# Mutating a minibinder against a bacterial DUF2007 domain-containing protein

Target sequence: MGLLNYTTSISTEKTVNEIQSALAKAGARAVLHEYDGFGHVAALSFRIQTQFGEIAFRLPANIEAVKRILKKQALTGKIPRRYADDIDQATRTAWRILKDWLLAQSALIETGMATVEQVFLPYAQNASGLTLYEALIEKKFAGLALPAPKDSKVVRLQEAGA

Starting binder: QEEDEVEQLKRFDVEVDGKKITVEVFKYKDSGIKEIDFTIKDEDSDSSSRARLTVLDGDPDKELKRFVFLLFSEEVRKELDKF

Predicted structure:
């Protein structure tokens, strides 16, 4: 009923270590930890060799998004009220969710169902550190968002129209 | 509370572009893991940014250079290359 992993007692540091092990299996030689103003790990960055050369990736935790959901669920009675303002729990929960996701991605890579650059594509960084997803957000997905139906009678999909 | 013993291998400061960057390199004795800590302080602020590079495999100097290229401006990279 409540958010996935909202009860976890596993420390963020242990969870990040599990993630690092999976990244090492995917070919990462080092992992950069970025910390927020509260001293929590807020993002992991890593580099992996691909057929196109080495690509850097940045995986943010987005702890604030988890905090908001836990607060909403606690205040509406879905989960115990003690979770409403527990930033440490929100941090542990965020990293457990990311760990679960990343382990599934590791399985896709291991089996050959996907490549490392496929599964981490939104997180691929340019030279300034901006990820592909962040770049697309800044341009409001220009070139990918389809035109509104009212504006197009006969339109090729790769040309969003004018 | 028992932590792997750590040895500081290197420490230096770089001042460039209004920032002070403290770089510390550690080696954990039991695991053999090496870590590089970055503390970045603006000269006009009490706030600082922190990052840590954990080297899982390979030479920490090579991994530092690979990440420095993406983390820092050319001016900062030149200063870090001196160490």
């Amino acid at each position: 009923m409540g958010l996935l992993n909202y009860t976890t007692s596993i420390s963020t540091e242990k969870t990040v270590n599990e993630i690092q092990s999976a990244l090492a299996k995917a070919g990462a030689r080092a992992v950069l930890h970025e910390y927020d103003g509260f001293g929590h790990v807020a993002a992991l960055s890593f580099r992996i060799q691909t057929q196109f050369g080495e690509i850097a990736f940045r995986l943010p935790a987005n702890i604030e998004a988890v905090k908001r959901i836990l607060k909403k669920q606690a205040l509406t009675g879905k989960i115990p009220r003690r979770y409403a303002d527990d930033i440490d729990q929100a941090t542990r929960t965020a990293w457990r969710i990311l760990k679960d996701w990343l382990l599934a991605q590791s399985a896709l890579i291991e089996t050959g169902m996907a490549t490392v650059e496929q599964v981490f594509l939104p997180y691929a960084q340019n030279a300034s550190g901006l990820t592909l997803y962040e770049a697309l957000i800044e341009k409001k997905f220009a070139g990918l968002a389809l035109p509104a139906p009212k504006d197009s009678k006969v339109v090729r999909l790769q040309e969003a129209g004018a | 509370q028992e932590e792997d013993e750590v040895e500081q291998l290197k420490r230096f400061d770089v001042e460039v572009d209004g920032k002070k960057i403290t770089v510390e390199v550690f080696k954990y004795k039991d695991s053999g893991i090496k870590e590089i800590d970055f503390t970045i302080k603006d000269e006009d602020s009490d706030s600082s940014s922190r990052a840590r590079l954990t080297v899982l495999d390979g030479d920490p100097d090579k991994e530092l250079k690979r990440f420095v290229f993406l983390l820092f401006s050319e001016e900062v990279r030149k200063e870090l290359d001196k160490f």

Every structure and binding outcome here was computed, and nothing was measured experimentally.

## Variant 1

Four binder mutations came together: threonine 54 to aspartate, phenylalanine 67 to isoleucine, leucine 70 to phenylalanine and leucine 71 to isoleucine. Thr54, on strand 4, paired backbones with target Val31. Phe67, on helix 1, covered target Ala30, Leu32, Ser45, Phe46 and Arg47, while Leu70 grazed Arg47 and Leu71 touched Leu32.

The model suggested lower affinity, so the starting design remained the parent. Asp54 hydrogen-bonded to target His33 and Phe70 found new contacts, but Ile67 hardly reached the surface. Losing the broad ring probably outweighed those gains.

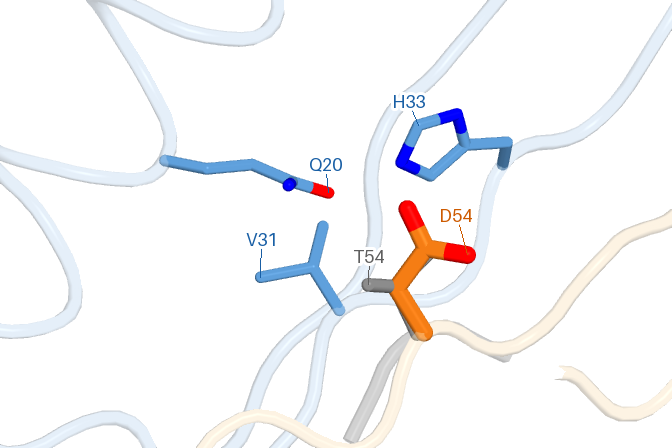
Threonine 54 to aspartate near target Gln20, Val31 and His33, with the old side chain gray, the new one orange and target residues blue. Each close-up shows one of several predicted models, with close polar atoms joined by dashes; some don't hold up in repeat predictions, and the text doesn't count them.

## Variant 2

The mutations were alanine 51 to leucine, leucine 56 to isoleucine and aspartate 57 to serine. Ala51 had touched target Leu32. In the loop after strand 4, Leu56 lay against target Gln20 and Arg29, and both loop residues bonded to Arg29 through the backbone.

The predicted effect on binding was positive, and this became the parent. Leu51 reached target Glu34, Ile56 added target Ala24, and the backbone bonds survived. Isoleucine's branched shape may suit that helical surface, though no mutation was tested alone.

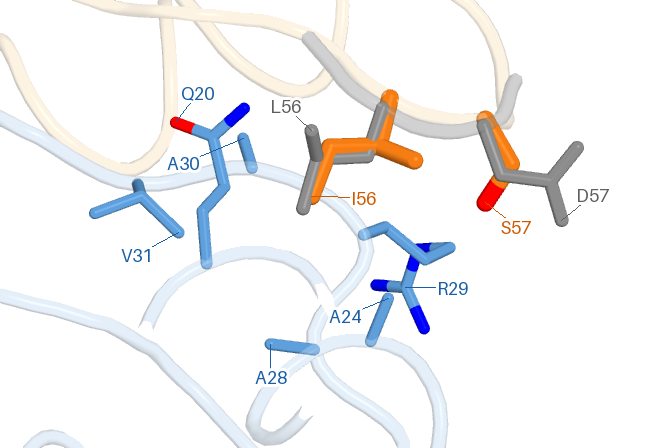
Leucine 56 to isoleucine and aspartate 57 to serine near target Gln20, Ala24 and Arg29.

## Variant 3

This combined aspartate 37 to asparagine, arginine 52 to lysine, threonine 54 to tyrosine and arginine 66 to lysine. Asp37 had no lasting target contact. Arg52 paired backbones with target His33, Thr54 touched target Gln20, and Arg66 met target Arg47 and formed a salt bridge with target Glu54.

The modelled complex showed improved binding, and all four mutations were carried forward. Tyr54 spanned Gln20 and His33, Lys52 lay along target Tyr35, and Lys66 kept the salt bridge. Wider coverage along the paired strands plausibly helped.

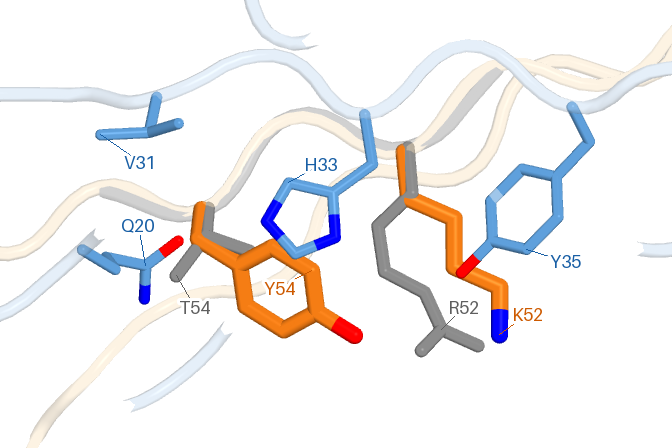
Threonine 54 to tyrosine and arginine 52 to lysine near target Gln20, His33 and Tyr35.

## Variant 4

Next came lysine 34 to threonine, on strand 3, and valine 76 to threonine, on helix 2. Neither binder residue had touched the target steadily.

In the predictions this looked like an improvement, and it became the parent. Both threonines stayed off the interface, although binder Leu70 now met target Ala127. The contacts offered no direct explanation.

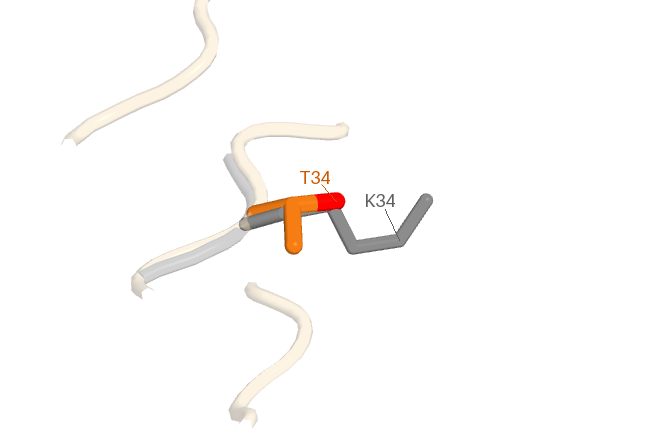
Lysine 34 to threonine, with no target residue close enough to draw.

## Variant 5

The mutations were arginine 50 to tyrosine, leucine 51 to isoleucine, leucine 53 to isoleucine and glutamate 63 to arginine. Arg50 had paired with target Tyr35 and hydrogen-bonded to the target's Gly39 backbone. Leu51 touched target Glu34, Leu53 target Leu32, and Glu63 target Arg29 and Ala30.

They yielded a looser predicted binder. Tyr50 lost the Gly39 bond, both isoleucines met Leu32, and Arg63 put positive charge beside Arg29. The missing bond and the repulsion were both plausible costs.

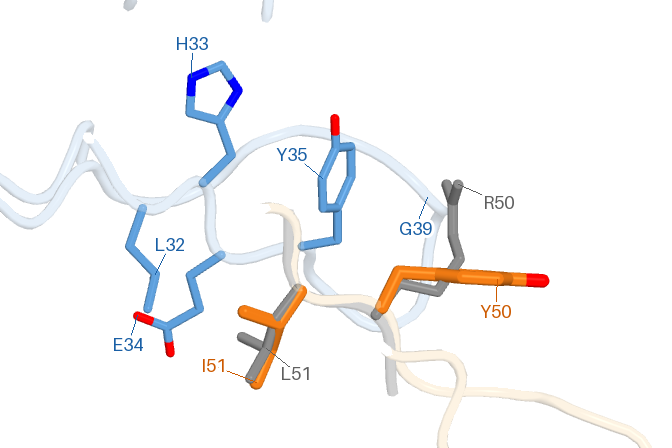
Arginine 50 to tyrosine and leucine 51 to isoleucine near target Leu32, Glu34, Tyr35 and Gly39.

## Variant 6

This took isoleucine 56 to valine, serine 57 to histidine, lysine 66 to methionine and leucine 70 to tyrosine. On the target, Ile56 had touched Gln20 and Ala24, Ser57 the Arg29 backbone, Lys66 Arg47 and Glu54, and Leu70 Ala127.

The model put affinity below the parent's. Val56 kept its contacts and His57 leaned on Arg29, but neutral Met66 could not form the salt bridge and Tyr70 left Ala127. Those losses were the likelier causes.

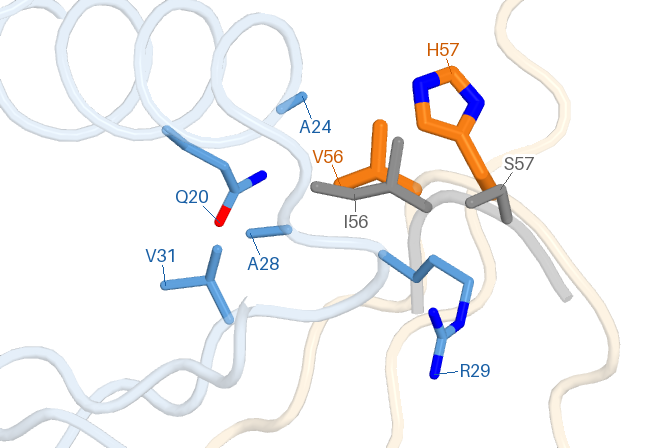
Isoleucine 56 to valine and serine 57 to histidine near target Gln20, Ala24 and Arg29.

## Variant 7

The mutations were glycine 58 to glutamine, lysine 66 to arginine, phenylalanine 67 to glutamate and leucine 70 to histidine. Gly58 had brushed target Arg29, while the helix residues held the target's Glu54, the patch around Leu32, and Ala127, respectively.

The computed effect was strongly negative. Gln58 made no steady contact, His70 left Ala127, and Arg66 kept its salt bridge. Glu67 formed another with target Arg47 but abandoned Ala30, Leu32, Ser45 and Phe46. An ion pair was apparently a poor exchange for covering that largely nonpolar patch.

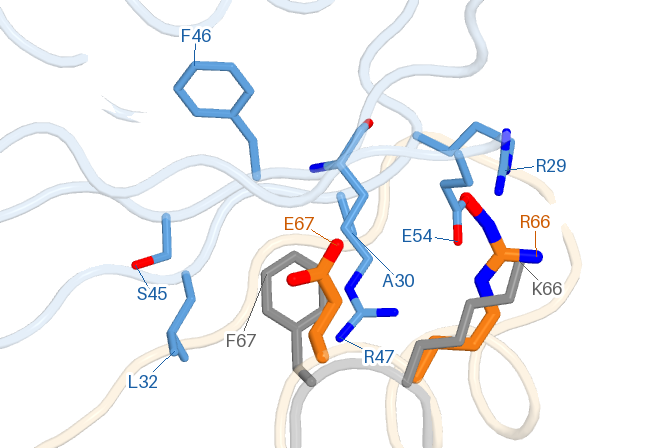
Phenylalanine 67 to glutamate and lysine 66 to arginine near target Leu32, Phe46, Arg47 and Glu54.

## Variant 8

This combined lysine 20 to arginine, leucine 51 to lysine and tyrosine 54 to threonine. Binder Lys20 lay off the interface, Leu51 touched target Glu34, and Tyr54 covered target Gln20 and His33.

Predicted binding was impaired. Arg20 stayed away from the target, and Lys51 formed a salt bridge with Glu34. Thr54 fell short of His33, which binder Lys52 now touched instead. The tyrosine may have been worth more than the new charge pair.

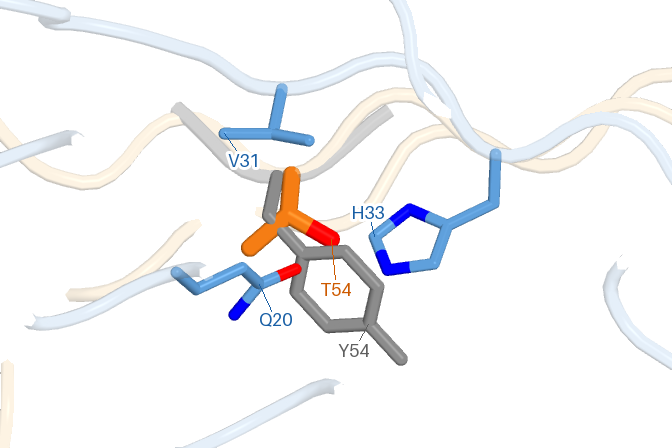
Tyrosine 54 to threonine near target Gln20, Val31 and His33.

## Variant 9

Valine 55 to tyrosine was paired with phenylalanine 67 to methionine. Both binder residues had touched target Ala30, with Phe67 extending across Leu32 to Arg47.

As modelled, this looked like a large step backward. Tyr55 only skimmed target Arg29 and Ala30, and Met67 retained just Leu32. A flexible chain seemed unable to replace the flat ring, and tyrosine may have been too bulky at 55.

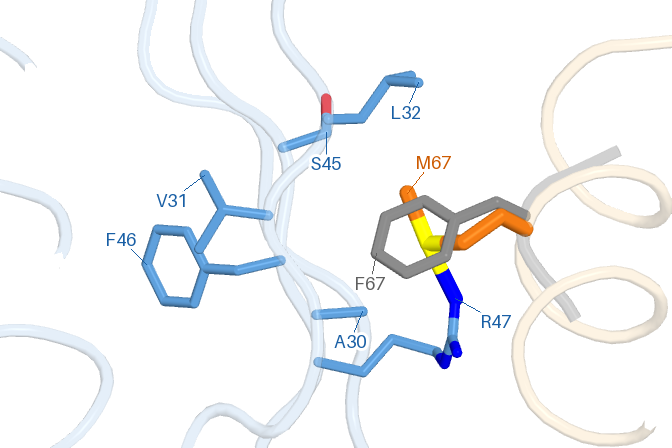
Phenylalanine 67 to methionine near target Ala30, Leu32, Phe46 and Arg47.

## Variant 10

The mutations were leucine 53 to methionine, tyrosine 54 to serine, phenylalanine 67 to tryptophan and leucine 70 to lysine. On the target, Leu53 and Phe67 had shared Leu32, Tyr54 covered Gln20 and His33, and Leu70 touched Ala127.

The result was a weaker predicted binder. Trp67 kept most of the patch but missed target Ala30, Met53 made only glancing contacts, and Ser54 retained just its backbone pairing. Lys70 also sat beside the like-charged target Arg47, so the cost was probably shared.

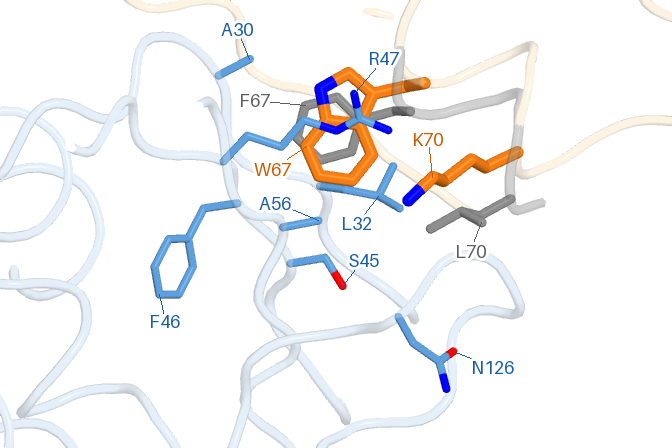
Phenylalanine 67 to tryptophan and leucine 70 to lysine near target Ala30, Leu32 and Arg47.

## Variant 11

This took lysine 52 to glutamine, isoleucine 56 to glutamate and glutamate 63 to tyrosine. On the target, Lys52 had lain along Tyr35, Ile56 against Gln20 and Ala24, and Glu63 against Arg29 and Ala30.

The model suggested much lower affinity. Gln52 added a hydrogen bond to Tyr35, but Glu56 left the target helix, Tyr63 lost Arg29, and binder Ser57 lost its backbone bond. Charge at 56 may have unseated the loop.

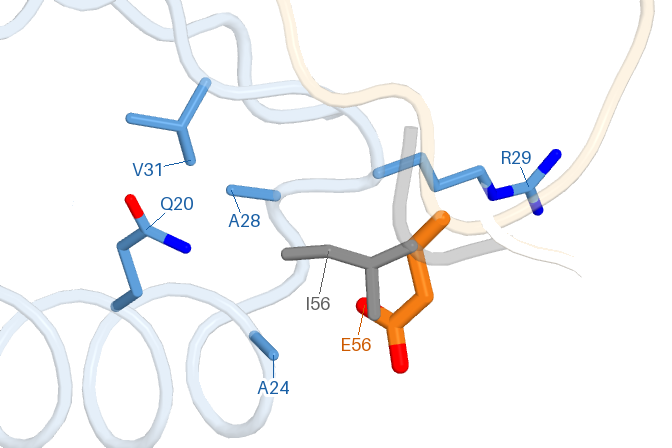
Isoleucine 56 to glutamate near target Gln20, Ala24 and Arg29.

## Variant 12

The mutations were glutamate 63 to lysine, leucine 70 to tyrosine and leucine 71 to isoleucine. Glu63 had touched target Arg29 and Ala30, Leu70 target Ala127, and Leu71 target Leu32.

The predicted effect was negative. Ile71 kept Leu32, and Tyr70 hydrogen-bonded to the target's Asn126 backbone while covering Ala127 to Gly129. Lys63, however, placed like charge beside Arg29, as arginine had in variant 5, and that repulsion may have dominated.

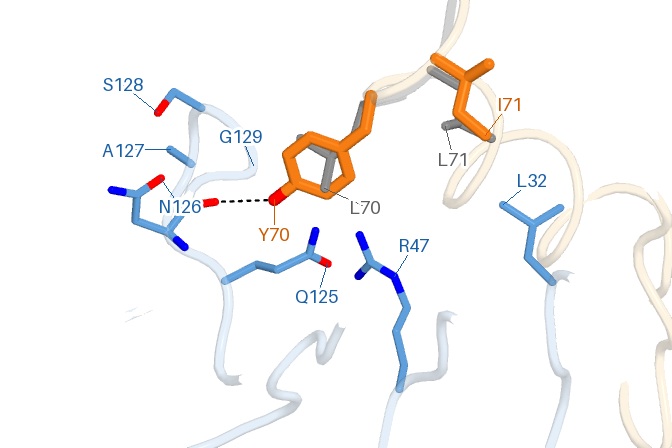
Leucine 70 to tyrosine and leucine 71 to isoleucine near target Leu32, Asn126 and Ala127.

## Variant 13

Isoleucine 56 to leucine came with phenylalanine 67 to leucine. Ile56 had touched target Gln20 and Ala24, and Phe67 the patch around target Leu32.

The modelled complex bound less well. Leu56 traded Ala24 for target Arg29, and Leu67 reached only Leu32. Both sites stayed hydrophobic, suggesting that shape mattered too.

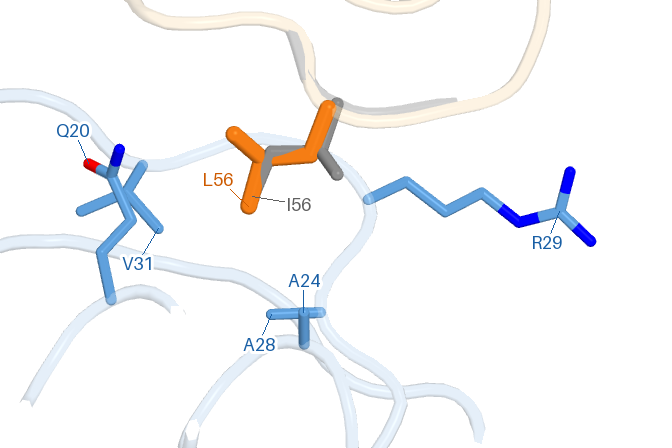
Isoleucine 56 to leucine near target Gln20, Ala24 and Arg29.

## Variant 14

This paired leucine 53 to glutamate with glutamate 63 to phenylalanine. Leu53 had rested on target Leu32, and Glu63 on target Arg29 and Ala30.

The computed outcome looked like a major setback. Phe63 kept those neighbors but removed a negative charge near Arg29, while Glu53 pressed one against nonpolar Ala30 and Leu32. Burying a carboxylate is costly and probably contributed.

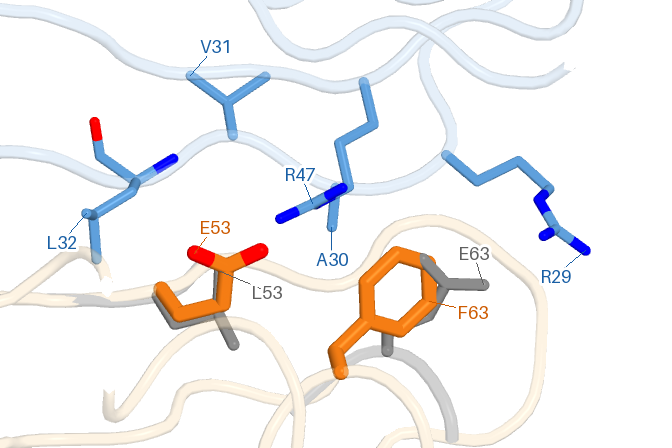
Leucine 53 to glutamate and glutamate 63 to phenylalanine near target Arg29, Ala30 and Leu32.

## Variant 15

The mutations were arginine 50 to isoleucine, lysine 52 to methionine, leucine 53 to valine and lysine 66 to asparagine. Arg50 and Lys52 had both touched target Tyr35, with Arg50 also bonding to target Gly39. Leu53 met target Leu32, and Lys66 paired with target Glu54.

They yielded a far looser predicted binder. Backbone pairing and the Leu32 contact survived, but Ile50 and Met52 no longer lay against Tyr35, and the Gly39 bond and salt bridge vanished. These losses likely added up.

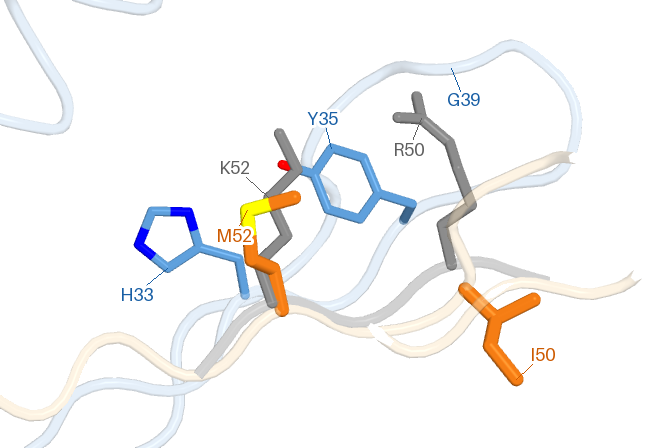
Lysine 52 to methionine and arginine 50 to isoleucine near target His33, Tyr35 and Gly39.

## What the predictions favor

The best design was variant 4, which carried the mutations of variants 2, 3 and 4. It was predicted to bind far better than the start, with a confidently modelled interface.

Final binder: QEEDEVEQLKRFDVEVDGKKITVEVFKYKDSGITEINFTIKDEDSDSSSRLKLYVISGDPDKELKKFVFLLFSEETRKELDKF

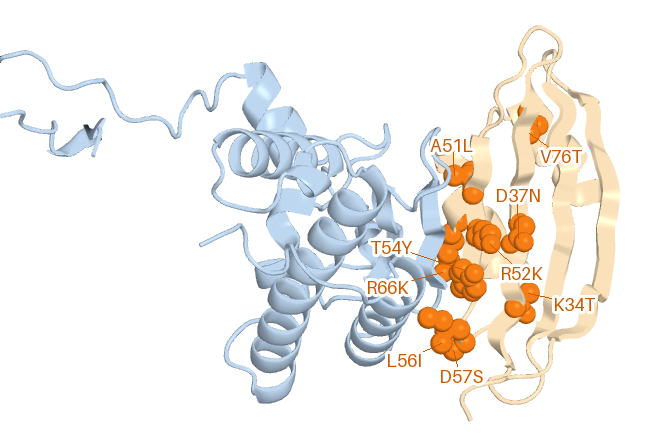
The final complex, with the target pale blue, the binder pale orange and side chains that differ from the start as orange spheres.

Because mutations always came in groups, individual preferences remained inferences. The predictions favored a binder strand and loop pairing with the target backbone at Arg29, Val31, His33 and Tyr35. Along that stretch, they favored long basic side chains at 50 and 52 beside target Tyr35, leucines at 51 and 53, tyrosine at 54 over target Gln20 and His33, a compact valine at 55, and isoleucine at 56 against target Ala24.

On the binder helix, they favored phenylalanine at 67 over the target's Leu32 patch, supported by leucines at 70 and 71, with glutamate at 63 near target Arg29 and lysine at 66 paired with target Glu54. They disfavored replacing Phe67, putting acids at 53, 56 or 67, and placing positive charge at 63 or 70 beside the target's arginines. New hydrogen bonds and salt bridges did not rescue variants that gave up nonpolar coverage.